# Side-chain replacements in a minibinder against the chaperone SycN

The target was SycN, a type III secretion chaperone from Pseudomonadota: MELQTERRLEQFLQLADLPASQIASRMEFSMPPFRLYVECLDDHILFTLGREVEPSYQSRALRRLLSACHPARTQGTPIRVWQLRGQQMLSCSPSKESDVNHWLSCLQTLRRLLDIITGGNR

The starting design was an 89-residue minibinder: MSEDALERIKRFLGEVRSMELSRDENGDLHLRIELEEMSTDTFAPASFAFDLAELAIELFAPAGYKVVLIVGDDSVTIFLVPDDADDDN

The two are predicted to dock like this:
Amino acid sequence: MELQTERRLEQFLQLADLPASQIASRMEFSMPPFRLYVECLDDHILFTLGREVEPSYQSRALRRLLSACHPARTQGTPIRVWQLRGQQMLSCSPSKESDVNHWLSCLQTLRRLLDIITGGNR
Amino acid sequence: MSEDALERIKRFLGEVRSMELSRDENGDLHLRIELEEMSTDTFAPASFAFDLAELAIELFAPAGYKVVLIVGDDSVTIFLVPDDADDDN
């Protein structure tokens, strides 16, 4: 990981009010009811926000996420929907040229989508 | 479903035990892939899931499907949902 990318990750974490004491190529943060995963490969950043969803609701929630995840919501950055065991996940990989404010906007978008779709009954 | 698409997925995943295509009660297609020793004490990285989703989108979106992955301990299911954009709601 290059020093510039590490500095940008530190700034992102500070602005997101997350612990910035150890920058690594793969990090996890608790943001109840969510869990945030941050990965860096070749200075490409991947954000994944996940939430546990009850089994009886998983199929409906997953379909709603798939319908709602349009690239326009993240200014053209693709959003990928997936599930790991009982967690439903949204992943987003901003371009290398994006700035920290775009990263924060992406995170806010992922958080809003998960909160609205997976947090409700009906 | 193209045999070339399935072969590209196998090359990405490596040690595939089986692949099965089925249809669920909603009419959506499931490509269920069982892997040899994929299970570990650690969570599979999101980058793996993201890259597999990108490949599956490349392979199946031209056929009119949206793609979502369901990742288990020893398996991955590629969930193929017909793209409603063609219905012009």

The site on SycN centred on strands carrying nonpolar and aromatic side chains, including Y37, L46, W82 and L84, alongside the charged R26, E39 and R80. A target helix added L62, R63 and L66. The binder met this surface mainly through its second helix and third strand.

All structures and binding outcomes here were computed, and none was measured experimentally. Each candidate was built from, and compared with, the template, meaning the best design up to that point.

## F50->R, K66->Q and D73->P

Together, F50->R, K66->Q and D73->P greatly reduced predicted binding. In the template, binder F50 lay against target L46, R80, S91 and S93, binder K66 touched target L66, and binder D73 formed a salt bridge with target R85.

The candidate could not be placed reliably, so its contacts were unknown, and it was dropped. An arginine beside target R80 may have been repelled, and proline could not keep the salt bridge, but no replacement could be blamed individually.

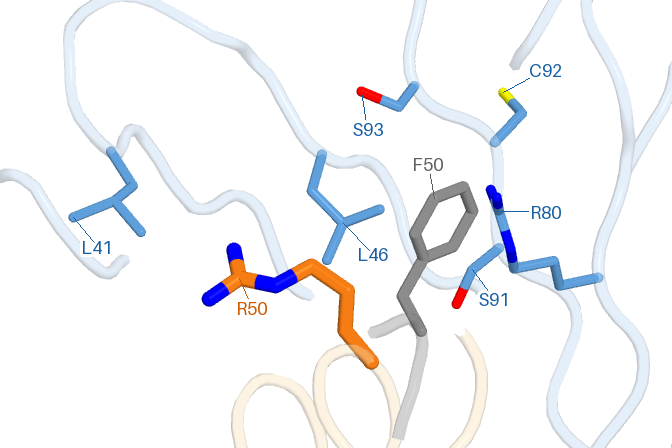
F50->R, with the old side chain gray, the new one orange, and target residues including L46, R80 and S91 blue. In every panel, a dashed line is a polar contact in that particular model; the text goes by what most predictions agree on, which may be fewer bonds.

## N26->Q

N26->Q left predicted binding unchanged. In this binder loop, asparagine had rested against target R63, and the longer glutamine hydrogen-bonded to it. Such a bond may do little more than replace one to water. The starting design remained the template.

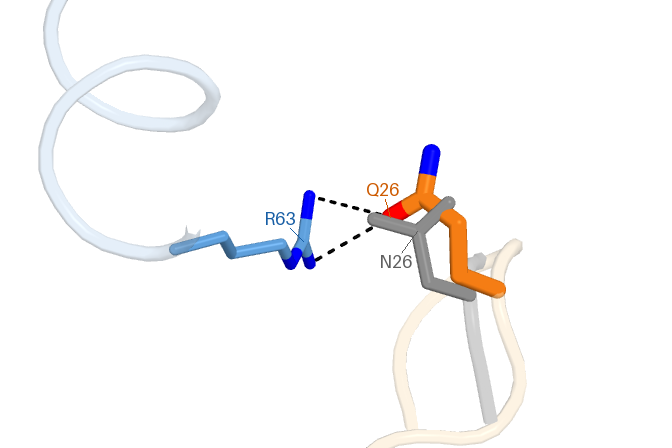
N26->Q beside target R63.

## V68->G

With V68->G, predicted affinity was much higher. The valine, in the binder's third strand, had contacted target L62 and V81, whereas glycine only grazed target L66 and V81. Next door, however, binder L69 gained a backbone hydrogen bond with target V81 and a contact with target W82. Binder D28 also settled against target R63, while binder V81 lost touch with target L66.

Removing the side chain probably let the binder strand approach the target strand and pair more fully. This candidate became the template.

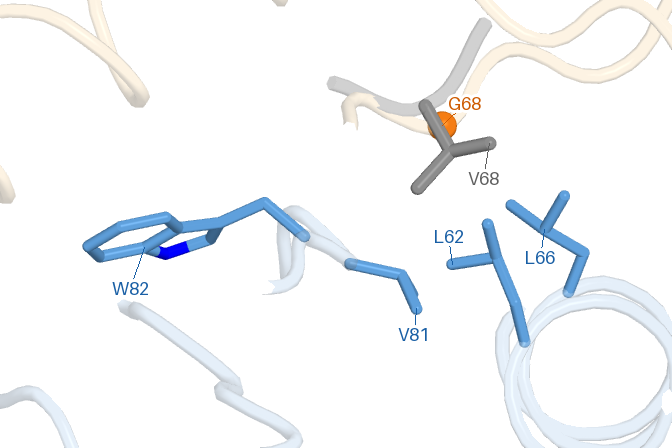
V68->G among target L62, L66, V81 and W82.

## N26->R, S47->R and E54->N

The combination of N26->R, S47->R and E54->N improved predicted binding. In the binder's second helix, S47 had hydrogen-bonded to target E39, and the longer R47 reached target L46. Binder N54 made a hydrogen bond to target R80 where glutamate had made a salt bridge. In the loop, binder R26 replaced a faint contact with a positive charge close to target R60 and R63.

Binder A46 and L69 also lost contacts with target T48 and W82, respectively. These mixed changes did not readily explain the gain, and all three replacements entered the template without individual credit.

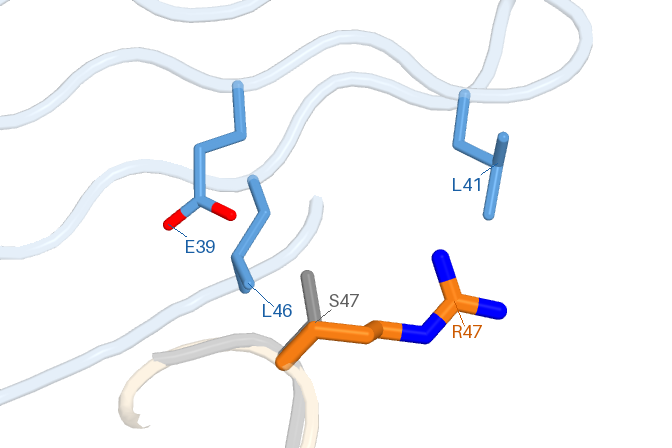
S47->R near target E39, L41 and L46.

## A44->W

Predicted affinity stayed about the same after A44->W. Alanine in the second helix had scarcely reached target R26, while tryptophan lay against target R26 and E39. Covering charged side chains may have offered little hydrophobic benefit, and the template kept alanine.

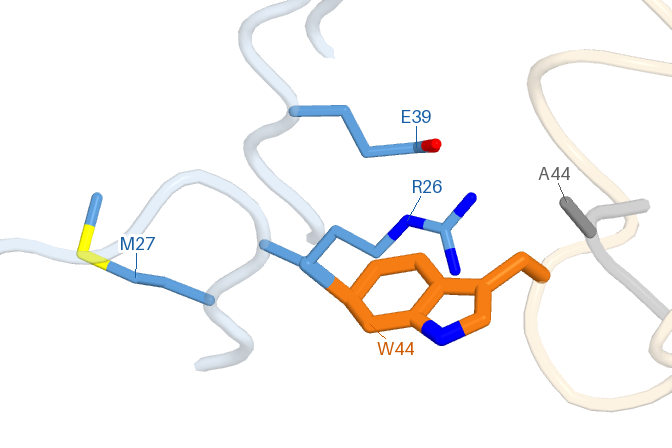
A44->W with target R26, M27 and E39.

## R47->M

R47->M made no appreciable difference to predicted binding and was not kept. The side chain's contact moved from target L46 to target L41, and binder R26 came against target R63. Trading one leucine neighbour for another seemed an even exchange, suggesting that the charge at binder position 47 was dispensable.

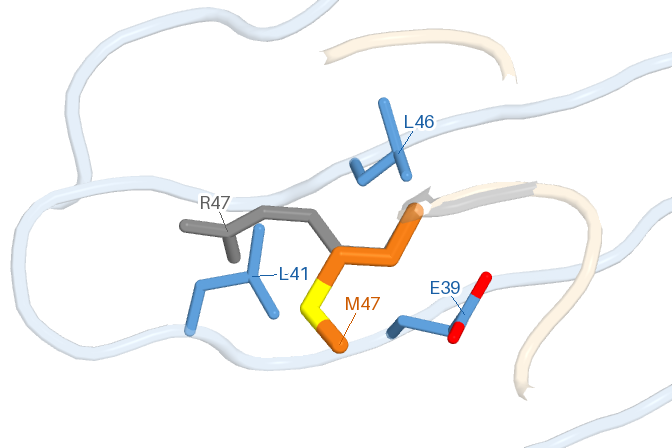
R47->M near target E39, L41 and L46.

## A46->F

After A46->F, predicted binding was unchanged. Alanine in the second helix had touched target W82, and phenylalanine extended to target Y37, E39 and T48 as well. Binder R26 again met target R63. There was evidently room for a ring, but its extra contacts brought no clear advantage, so alanine stayed.

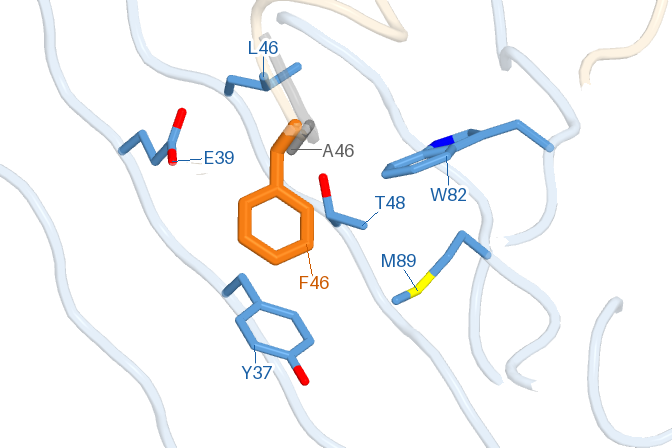
A46->F among target Y37, E39, T48 and W82.

## D86->S

The D86->S candidate matched the template in predicted affinity and was set aside. This binder loop residue exchanged a salt bridge with target R63 for a backbone hydrogen bond to the same arginine, so its negative charge appeared unnecessary.

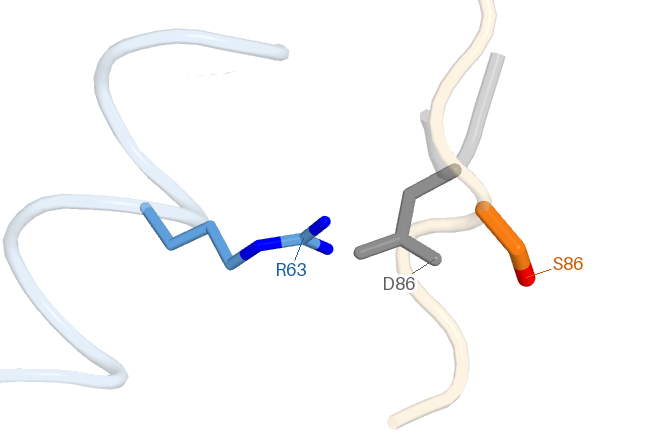
D86->S beside target R63.

## I70->F

I70->F had little effect on predicted binding. Isoleucine in the third strand had contacted target L62, and phenylalanine added target S59 and Q83. Binder L69 regained target W82, and binder D86 gained a backbone hydrogen bond to target R63. The contacts did not explain the lack of benefit, and isoleucine was retained.

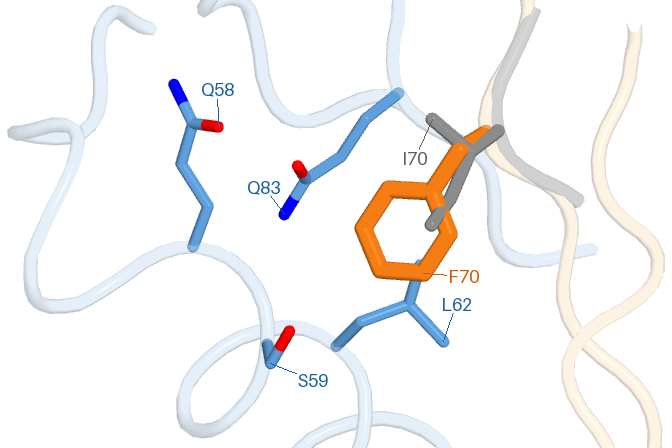
I70->F with target S59, L62 and Q83.

## V71->I

Predicted affinity held level with V71->I. Either residue, in the third strand, lay against target W82 and L84 and paired through its backbone with target Q83. Binder L69 picked up target W82, while binder K66 lost target S67. The extra methylene apparently added little, and valine remained.

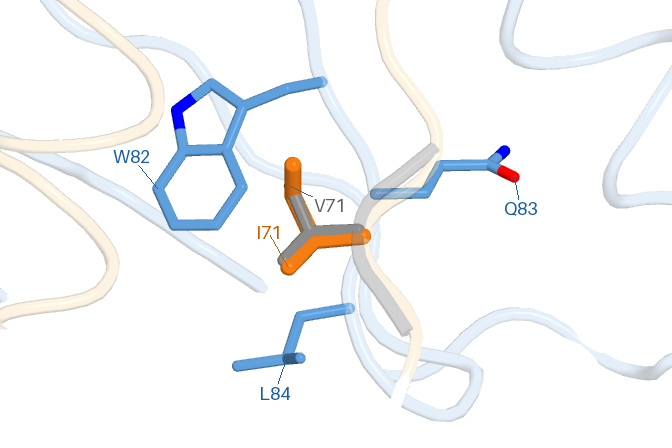
V71->I alongside target W82, Q83 and L84.

## P45->L

P45->L gave higher predicted affinity. Leucine touched target W82 and L84, just as proline had, but new contacts appeared around the start of the binder's second helix. Binder D41 formed a salt bridge with target R26, binder T42 met target Y37, and binder F43 met target R26.

Proline restricts the backbone and lacks an amide hydrogen, so replacing it may have let this end of the helix settle against the target. The candidate became the template.

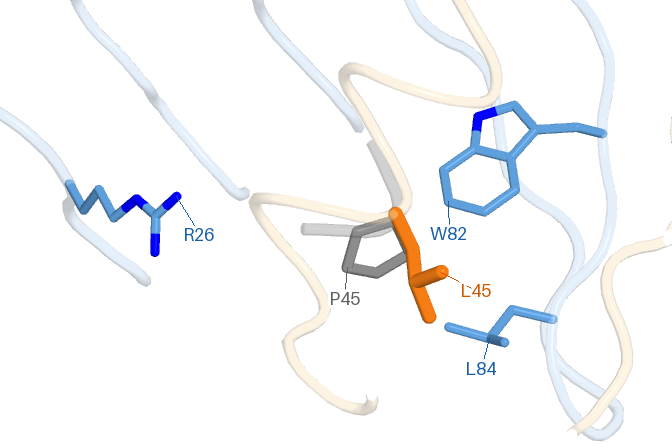
P45->L near target R26, W82 and L84.

## K66->M

K66->M neither improved nor reduced predicted binding. Lysine in the third strand had touched target L66 and S67, and methionine touched target L66 and H70. Both offered a long nonpolar stretch to the leucine, which probably made them interchangeable. The template kept lysine.

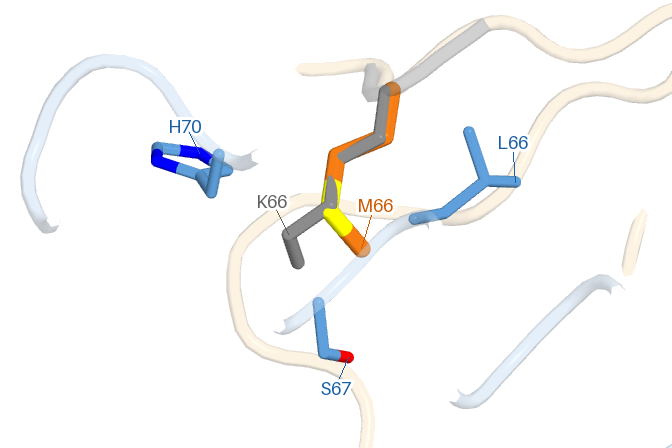
K66->M with target L66, S67 and H70.

## N89->Q

With N89->Q, predicted binding was essentially the same. The binder's last residue had only brushed target R63, and glutamine made no lasting contact, so little was presumably at stake. The replacement was not adopted.

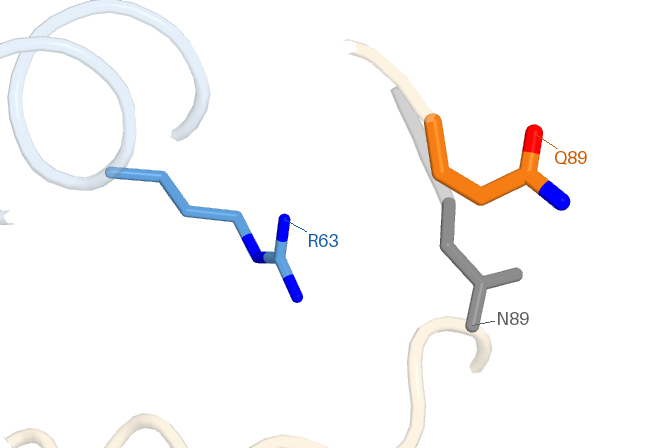
N89->Q and target R63.

## F50->H

F50->H left predicted affinity about where it was. Phenylalanine in the second helix had contacted target L46, R80, S91, C92 and S93, whereas histidine held only target L46. The contacts alone did not explain this tolerance, although a flat ring against the leucine may have sufficed. Phenylalanine stayed.

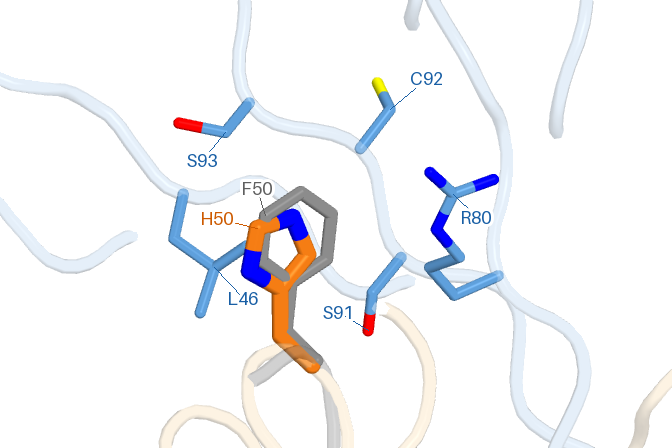
F50->H among target L46, R80, S91, C92 and S93.

## F43->I

Predicted binding was unchanged by F43->I. Near the start of the second helix, phenylalanine had covered target R26, M27, E28 and Y37, while isoleucine touched target R26, Y37 and E39. New contacts from binder T42 to target L84 and from binder R47 to target E39 may have offset the losses. The template was left as it was.

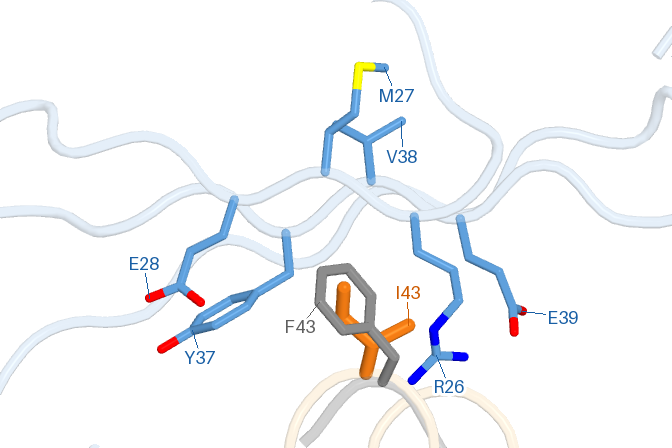
F43->I near target R26, M27, E28, Y37 and E39.

## A44->W alongside L45

On the template now carrying L45, A44->W again left predicted affinity level. This time tryptophan, like alanine, only skimmed target R26. The position seemed peripheral to the interface, and alanine was kept.

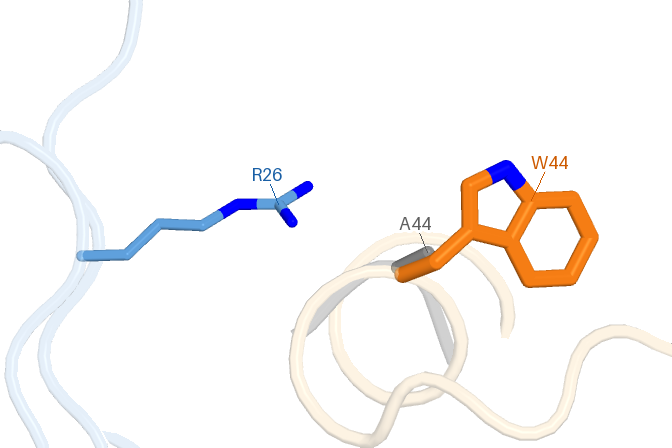
A44->W beside target R26.

## F79->W

F79->W produced no clear shift in predicted binding and was not retained. Phenylalanine in the binder's fourth strand had rested on target L62, R63 and L66. Tryptophan kept the first two and exchanged target L66 for S59, while binder K66 also lost target L66. The larger ring appeared mainly to shift contact along the target helix.

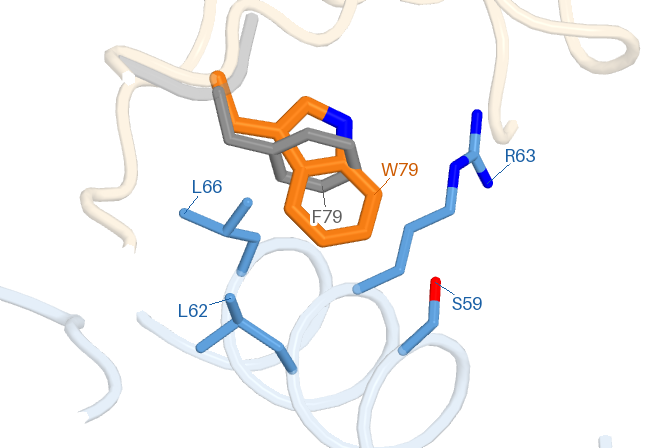
F79->W against target S59, L62, R63 and L66.

## The final design and what SycN wanted

The best design carried N26->R, P45->L, S47->R, E54->N and V68->G: MSEDALERIKRFLGEVRSMELSRDERGDLHLRIELEEMSTDTFALARFAFDLANLAIELFAPAGYKVGLIVGDDSVTIFLVPDDADDDN

Its predicted affinity was much higher than that of the starting design, and its interface was modelled with confidence.

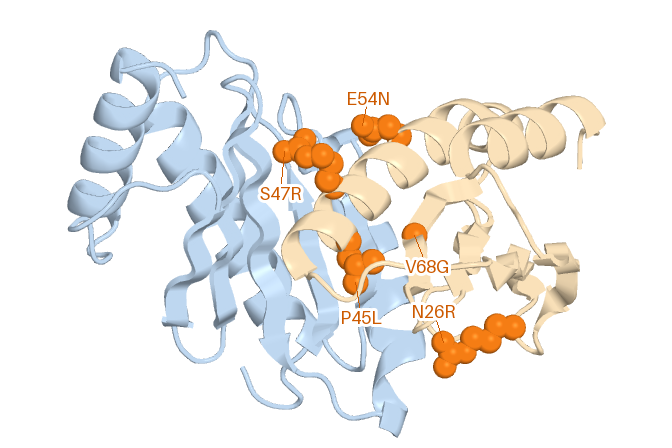
The final complex, with the target pale blue, the binder pale orange, and side chains that differ from the start as orange spheres.

The predictions favored close strand pairing, with the backbones of binder L69 and V71 bonded to target V81 and Q83, and glycine rather than valine at binder position 68. They also favored leucine over proline at binder position 45, with binder D41, T42 and F43 engaging target R26 and Y37.

Nonpolar side chains carried much of the modelled interface. Binder L45, A46, A49, L69 and V71 surrounded target W82, a ring at binder position 50 faced target L46, and binder I70 and F79 covered target L62. Binder D28 and D73 supplied negative charges for target R63 and R85, although neither was tested alone. Binder R26, R47 and N54 were favored only as a set.

The predictions argued against combining F50->R, K66->Q and D73->P, and gave no reward for extra bulk at binder positions 44, 46, 70, 71 or 79. The single replacements they favored were those that appeared to help neighbouring binder residues reach the target.